# Reading a nanobody interface with a helix-hairpin-helix protein

The target was a bacterial helix-hairpin-helix domain-containing protein.

Target sequence: MKWAWAWVLGCVLMGSGRSDAASSRTQYVGVVNLNEASAAELDLLPGVGEKAAQRILEHRKKRPFGRVEELVRVKGFGKKKFLKLRAHLALSGPTTLKQEKVPAPQPPGREGNVTNP

Starting nanobody, numbered sequentially like the target: QVQLQESGGGLVQAGGSLRLSCAASGGTFSSNDMAWFRQAPGKAREFAAGIDPDGDSTDYEDSVKGRFTISRDNAKNTMYLQMNSLKPEDTAVYYCAAGIFIFDEDGNLISIADYWGKGTQVTVSS

Predicted starting complex, target first:
Amino acid sequence: MKWAWAWVLGCVLMGSGRSDAASSRTQYVGVVNLNEASAAELDLLPGVGEKAAQRILEHRKKRPFGRVEELVRVKGFGKKKFLKLRAHLALSGPTTLKQEKVPAPQPPGREGNVTNP
Amino acid sequence: QVQLQESGGGLVQAGGSLRLSCAASGGTFSSNDMAWFRQAPGKAREFAAGIDPDGDSTDYEDSVKGRFTISRDNAKNTMYLQMNSLKPEDTAVYYCAAGIFIFDEDGNLISIADYWGKGTQVTVSS
Repeated sequence: MKWAWAWVLGCVLMGSGRSDAASSRTQYVGVVNLNEASAAELDLLPGVGEKAAQRILEHRKKRPFGRVEELVRVKGFGKKKFLKLRAHLALSGPTTLKQEKVPAPQPPGREGNVTNP
Repeated sequence: QVQLQESGGGLVQAGGSLRLSCAASGGTFSSNDMAWFRQAPGKAREFAAGIDPDGDSTDYEDSVKGRFTISRDNAKNTMYLQMNSLKPEDTAVYYCAAGIFIFDEDGNLISIADYWGKGTQVTVSS
């Protein structure tokens, strides 16, 4: 008569709320020139690793990018990933992309634990 | 170098149906997004419907949702637009387009077609 509702509660209690991460996040400032950037410079793009950077290099050897939207023709780059990267893509000028550590928004402080001035 | 040729336009009574075809040649059809744009008399050319290379994602302008269906047959290098429940407001030249069609989170088209057909006239009479 009663169905197994209790198993639903078990999934909620997988307590991963450990707050040991220092509250900084990586932000990206500047742009990468898709036609000239090195593999290392391309690797700085969010969600772009060494394999994805190499696929960009291989693509531009066959045909340089005429528009930044052509990134979606590179294997592993879909329209959603392109939209996330769009602000950091350029076809001309120097590559200026940098990763910067900035303070992340903090939840309300931890009362009673912090005694340092 | 993709070349695009529309067919299937014509005169139809309101409430009727037409099926447009766009045949592609001279390039790689299956790697392009495909879309239909339309231009009503005295108006700018506007996006009507689009389909990704695999046919898995489609997008429609609000005024045609539920009435128009875009599809593609990559084996035949052909895209289709099934137009049902046609209205006089659907009167326009319909253009086939190929390239990359990206919509931002606000629904704005932020890229342009690489290739255009010459267009086919659709006229819907009252």

All structures and binding outcomes described here came from computation, and none was measured.

## CDR3 and CDR1 beside the target's basic residues

The first mutant carried G99Q in CDR3, and it was predicted to engage the target far less tightly than the starting design did. The binder's Gly99 had only grazed the target's Arg73, and with glutamine there the nanobody could not be placed reliably. Glycine takes up little room and allows backbone angles that other residues resist, so either crowding or a change in loop shape may have been responsible. The starting sequence remained the working design.

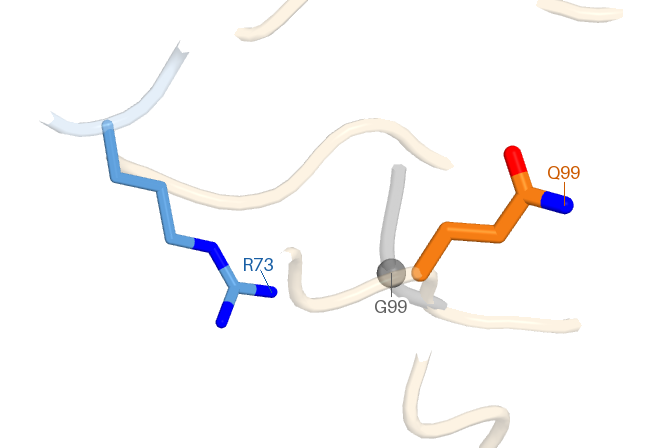
G99Q is laid onto the earlier pose beside target Arg73, with the old side chain gray, the new one orange and the target's residues blue. These views use one predicted model apiece and draw its polar contacts as dashes; the text counts only contacts that most of the models share.

The swap F101W, also in CDR3, made for a far worse binder in the prediction and was dropped. The binder's Phe101 had formed a backbone hydrogen bond with the target's Lys79, whereas the tryptophan mutant had no dependable binding mode. A backbone bond needs the main chain in just the right place, and the larger indole ring may have disturbed the loop that held it there.

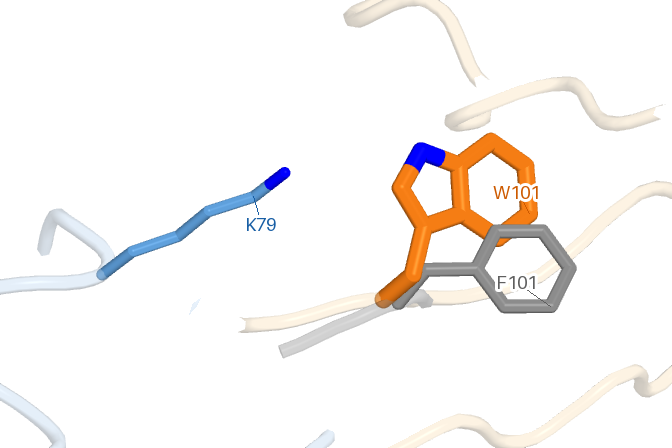
F101W is shown with target Lys79.

Introducing S31I in CDR1 together with I112S and D114F in CDR3 raised predicted binding. The binder's Ser31 had made no lasting contact, but Ile31 rested against the target's Arg73. Ser112 kept the backbone hydrogen bond that Ile112 had made to the target's Arg67 and added a hydrogen bond through its side chain, while the neighbouring Ala113 gained a backbone bond to the same arginine. At binder position 114, the aspartate's salt bridges to target Arg67 and Arg73 gave way to a phenyl ring lying against target Arg67 and Glu70.

An arginine does not always need an acidic partner, since its methylene groups and flat guanidinium group also offer a surface for packing. The new packing and hydrogen bonds plausibly outweighed the lost salt bridges, though the gain could not be assigned to any one swap. All three entered the working design.

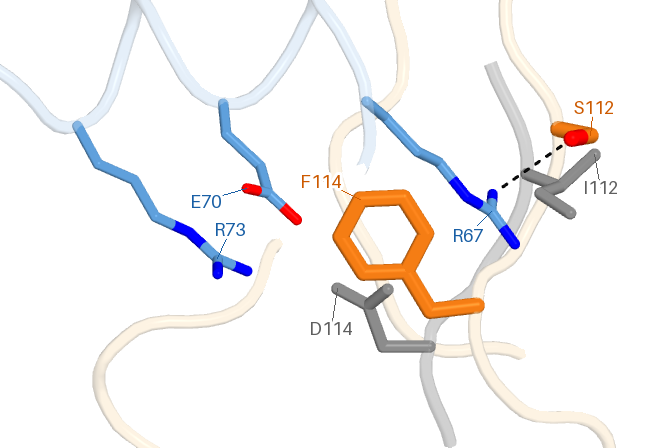
D114F and I112S are shown with target Arg67, Glu70 and Arg73.

With D33N in CDR1 and I102V and I110L in CDR3, the modelled binder appeared to fall far short of the working design. The binder's Asp33 had formed a salt bridge with target Lys79, Ile102 had nestled among target Glu69, Lys79, Phe82 and Leu83, and Ile110 had leaned on target Arg86. The mutant yielded no trustworthy complex and was set aside. Each swap was conservative on paper, but together they removed a charge, shortened one hydrophobic side chain and reshaped another. Any of these could have spoiled the fit to the target's helices.

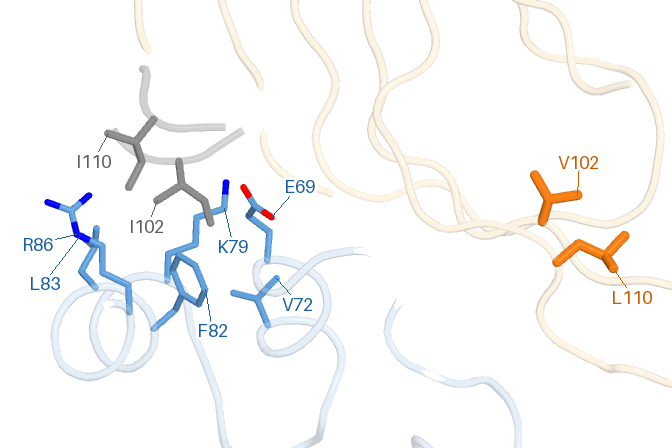
I102V and I110L are laid onto the earlier pose with target Glu69, Val72, Lys79, Phe82, Leu83 and Arg86.

For N32G in CDR1, the prediction was a probable impairment, and a large one. The binder's Asn32 had hydrogen-bonded to the target's Arg73, and with glycine in its place no convincing arrangement of the two proteins emerged. Losing the amide removed a hydrogen-bond acceptor well suited to arginine, and glycine may also have loosened the loop. Asn32 stayed.

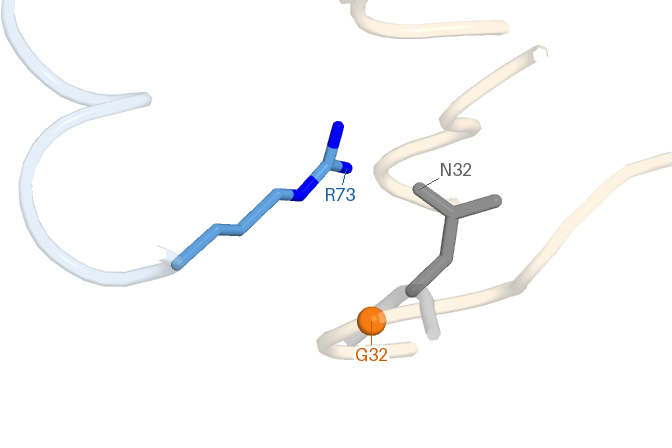
N32G is laid onto the earlier pose beside target Arg73.

## In and around the contact surface, across the three loops

Where D59H was made in CDR2, the computed affinity climbed. Neither Asp59 nor His59 of the binder touched the target steadily, and the only contact to change was the backbone hydrogen bond from binder Ser112 to target Arg67, which was lost. The contacts therefore did not explain the gain. His59 was carried forward in the working design.

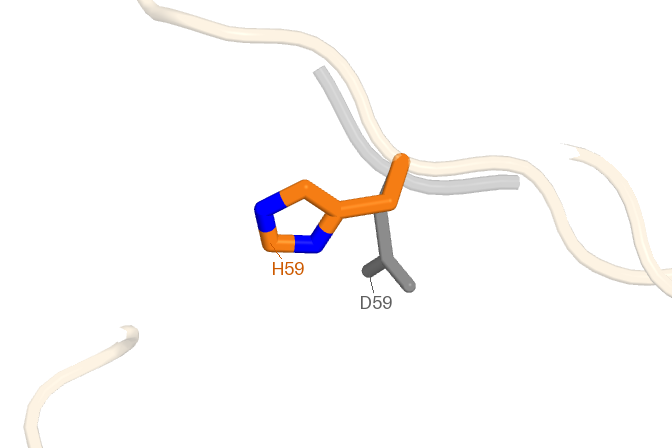
D59H is shown with no target residue near enough to be drawn.

The binder bearing N32R in CDR1 was expected to hold the target far less tightly than the working design did, and it was not kept. Where Asn32 had made its hydrogen bond, Arg32 brought a positive charge close to the target's Arg73. Repulsion probably added to the damage. Since uncharged glycine had also fared badly here, however, the simplest explanation for both mutants was the loss of asparagine's particular fit and hydrogen bond.

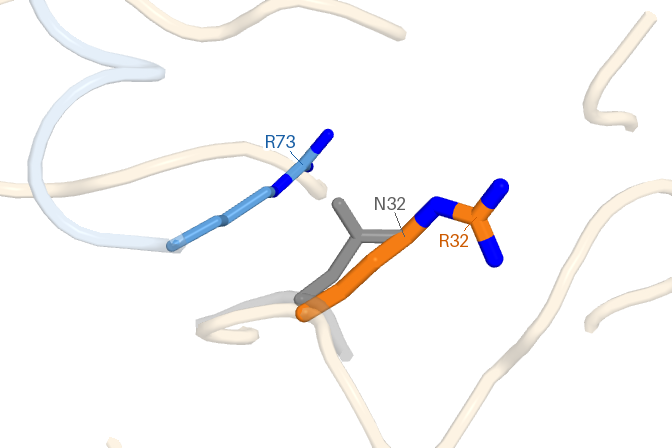
N32R is shown with target Arg73.

Against the target, F103L in CDR3 made for a much poorer predicted binder, so Phe103 was retained. This binder residue had only brushed the target's Leu83, yet the leucine mutant could not be positioned with any certainty. So light a contact hardly accounted for the loss. The aromatic ring may instead have supported the shape of CDR3, right beside the closely engaged Ile102.

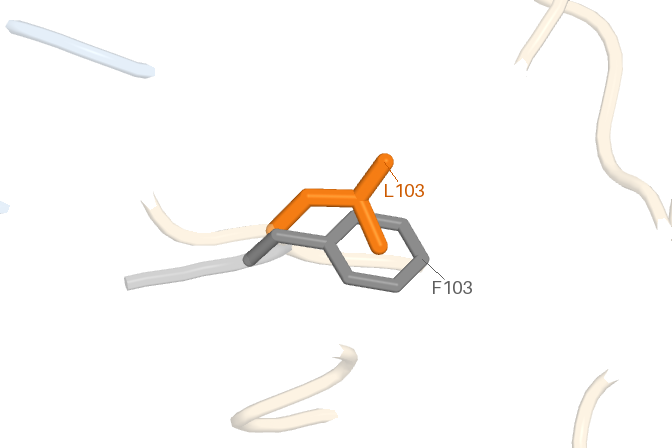
F103L is laid onto the earlier pose, with no target residue close enough to appear.

## The far end of CDR3 and the surface from Arg67 to Lys79

With S112T in place, the binder appeared roughly to match the working design in predicted binding. Thr112 kept the hydrogen bond that Ser112 had made to the target's Arg67, and the backbone bond to that residue returned. Both side chains carry a hydroxyl, and threonine's extra methyl group seemed to be tolerated without adding much. Regaining a hydrogen bond was evidently no guarantee of improvement, and the working design kept Ser112.

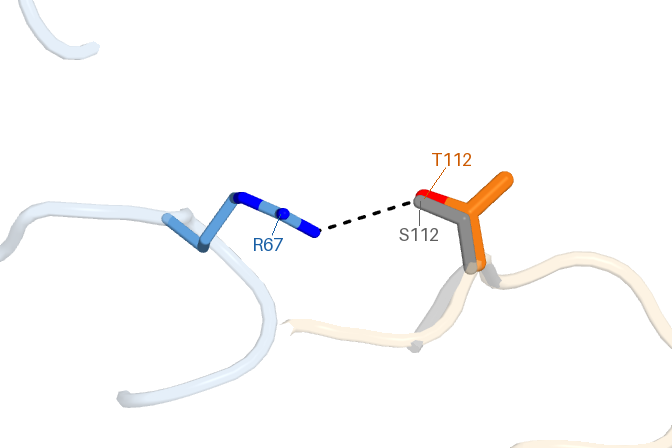
S112T is shown with target Arg67.

F114P was computed to be a probable impairment and was not adopted. The binder's Phe114 had lain against target Arg67 and Glu70, whereas Pro114 scarcely reached Arg67. Nearby binder contacts shifted too. Ser111 gained a hydrogen bond to target Glu69, Ser112 regained its backbone bond to Arg67, Ala113 traded its backbone bond to Arg67 for packing, and Ile110 lost touch with target Arg86. Proline offers less surface than phenylalanine and restricts the backbone, and the new bonds apparently did not make up for that.

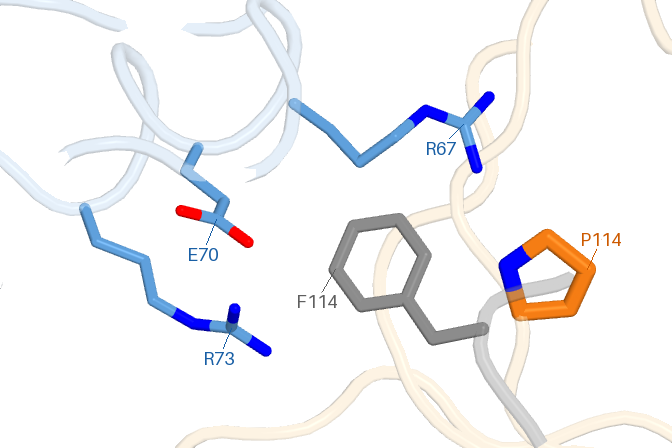
F114P is shown with target Arg67, Glu70 and Arg73.

When S111Y, S112Y and F114D were made together, the predicted affinity slipped. The binder's Ser111 had sat against target Glu69, but Tyr111 found no steady partner. Tyr112 exchanged serine's hydrogen bond to target Arg67 for packing there and a hydrogen bond to target Glu70. Asp114 gave up the ring's contacts for a salt bridge to target Arg73, and the binder's Asp104 gained one to target Arg86.

Elsewhere, the binder's Ile31 came away from Arg73, its Ile102 left Glu69, and its Ala113 lost the backbone bond to Arg67. Exposed salt bridges must compete with water, which may be why they did not repay the lost packing. The swaps' separate effects could not be told apart, and none was kept.

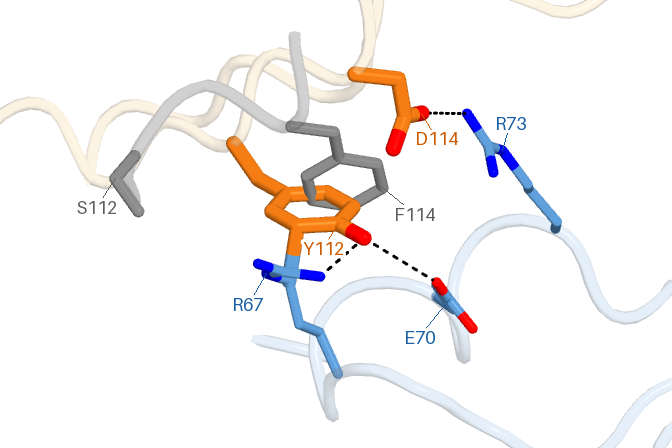
F114D and S112Y are shown with target Arg67, Glu70 and Arg73.

The mutant bearing G99R, S112L and F114Q was modelled as engaging the target far less tightly than the working design did. Before the swaps, binder Gly99 had just reached target Arg73, Ser112 had hydrogen-bonded to target Arg67, and Phe114 had covered Arg67 and Glu70. Afterwards the complex was too uncertain for contacts to be read. The result agreed with G99Q in suggesting a need for glycine at position 99, although the loss of the hydroxyl or the ring could also have contributed. The working design stood.

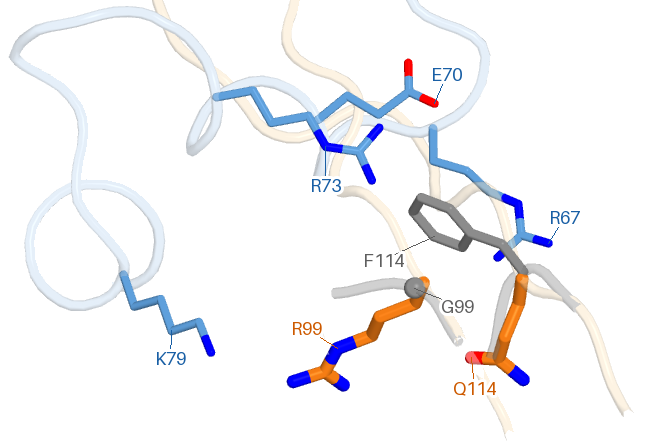
F114Q and G99R are laid onto the earlier pose with target Arg67, Glu70, Arg73 and Lys79.

Introducing S111T was predicted to raise binding, and the swap joined the working design. Like the serine before it, the binder's Thr111 sat against the target's Glu69. Binder Ser112 recovered its backbone hydrogen bond to target Arg67, while Ile102 lost its contact with Glu69. That backbone bond had also returned with S112T, to no clear benefit, so it was unlikely to be the whole explanation. Threonine's branched side chain may have fitted Glu69 more snugly or steadied the loop, without the bulk of tyrosine.

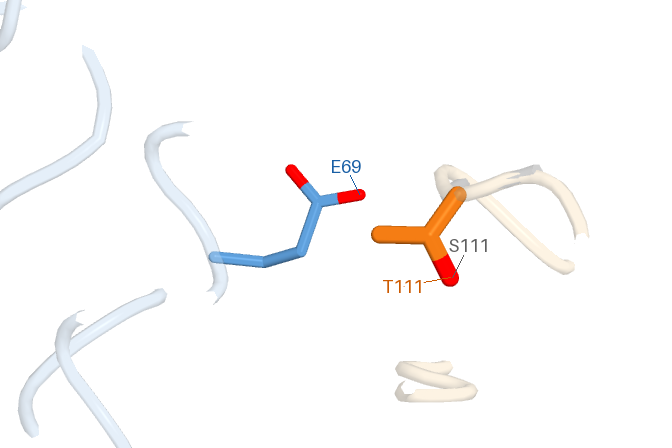
S111T is shown with target Glu69.

P53V in CDR2, combined with I100V and F114D in CDR3, made for a far worse binder by computation and was discarded. Binder position 53 had no steady contact as either proline or valine. Ile100 had touched target Glu69, Glu70, Val72 and Arg73, but the shorter Val100 reached only Glu69 and Val72. Phe114, which by then lay against target Arg67, Glu69 and Glu70, became an aspartate that paired with Arg67 but sat near the like charge of Glu70.

The binder's Asp52 also gained a salt bridge to target Lys79, and Ser112 lost its backbone bond to Arg67. Reduced packing and acid-to-acid repulsion were both plausible causes of the decline, as was a change in CDR2 shape without its proline.

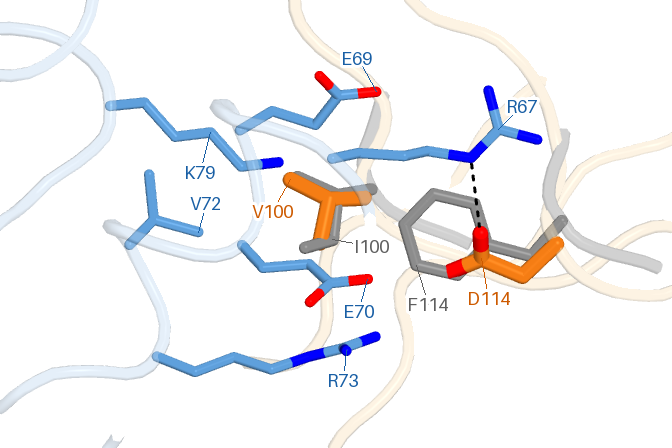
I100V and F114D are shown with target Arg67, Glu69, Glu70, Val72, Arg73 and Lys79.

Introducing N32W and D33W in CDR1 with F114N in CDR3 sharply lowered expected binding. These swaps replaced the binder's amide that had bonded to target Arg73, the carboxylate that had paired with target Lys79, and the ring that had lain across target Arg67, Glu69 and Glu70. No reliable complex was obtained, and the mutant was set aside. Adjacent tryptophans may have crowded CDR1, but too much changed at once to single out a cause.

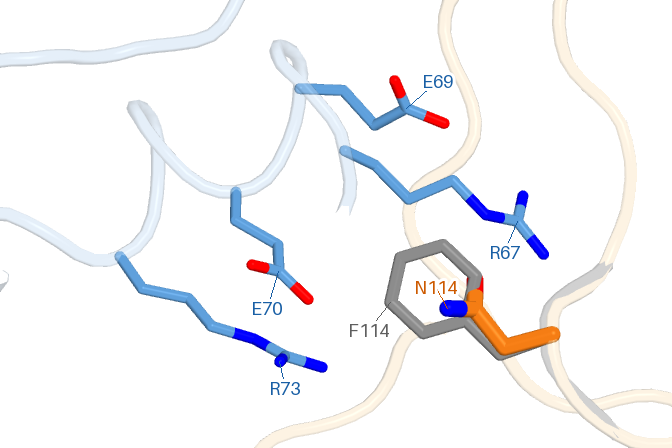
F114N is laid onto the earlier pose with target Arg67, Glu69, Glu70 and Arg73.

## The interface as a whole

The best design overall carried S31I, D59H, S111T, I112S and D114F. It was predicted to bind far better than the starting nanobody, and its interface was modelled with confidence.

Final sequence: QVQLQESGGGLVQAGGSLRLSCAASGGTFSINDMAWFRQAPGKAREFAAGIDPDGDSTHYEDSVKGRFTISRDNAKNTMYLQMNSLKPEDTAVYYCAAGIFIFDEDGNLITSAFYWGKGTQVTVSS

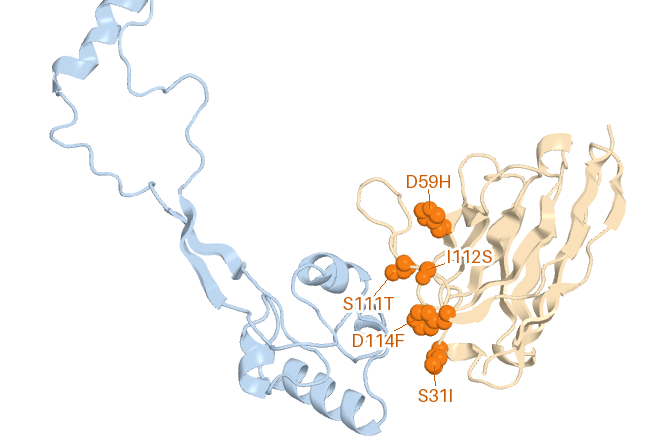
The final complex is shown with the target pale blue, the binder pale orange and the side chains that differ from the start as orange spheres.

The predictions favored a binder with hydrophobic CDR3 side chains spread over a largely charged target surface. Ile100 lay against target Glu69, Glu70, Val72 and Arg73, Ile102 against Lys79, Phe82 and Leu83, Ile110 against Arg86, and the aromatic Phe114 against Arg67, Glu69 and Glu70. Small hydroxyl residues suited the stretch between the last two: threonine at 111 beside target Glu69, and serine or threonine at 112, which joined Ala113 in hydrogen-bonding to Arg67 in the target's loop.

In CDR1, the favored arrangement placed a nonpolar Ile31 and the amide of Asn32 at target Arg73, with the acidic Asp33 at target Lys79, though positions 31 and 33 were never changed alone. Histidine was preferred to aspartate at binder position 59, for no visible reason.

The predictions argued against placing like charges beside target Arg73 or Glu70, and against giving up the ring at binder position 114, even for a salt bridge. They also favored leaving the binder's Gly99, Phe101 and Phe103 alone, since a single swap at each was very costly despite its modest contact with the target.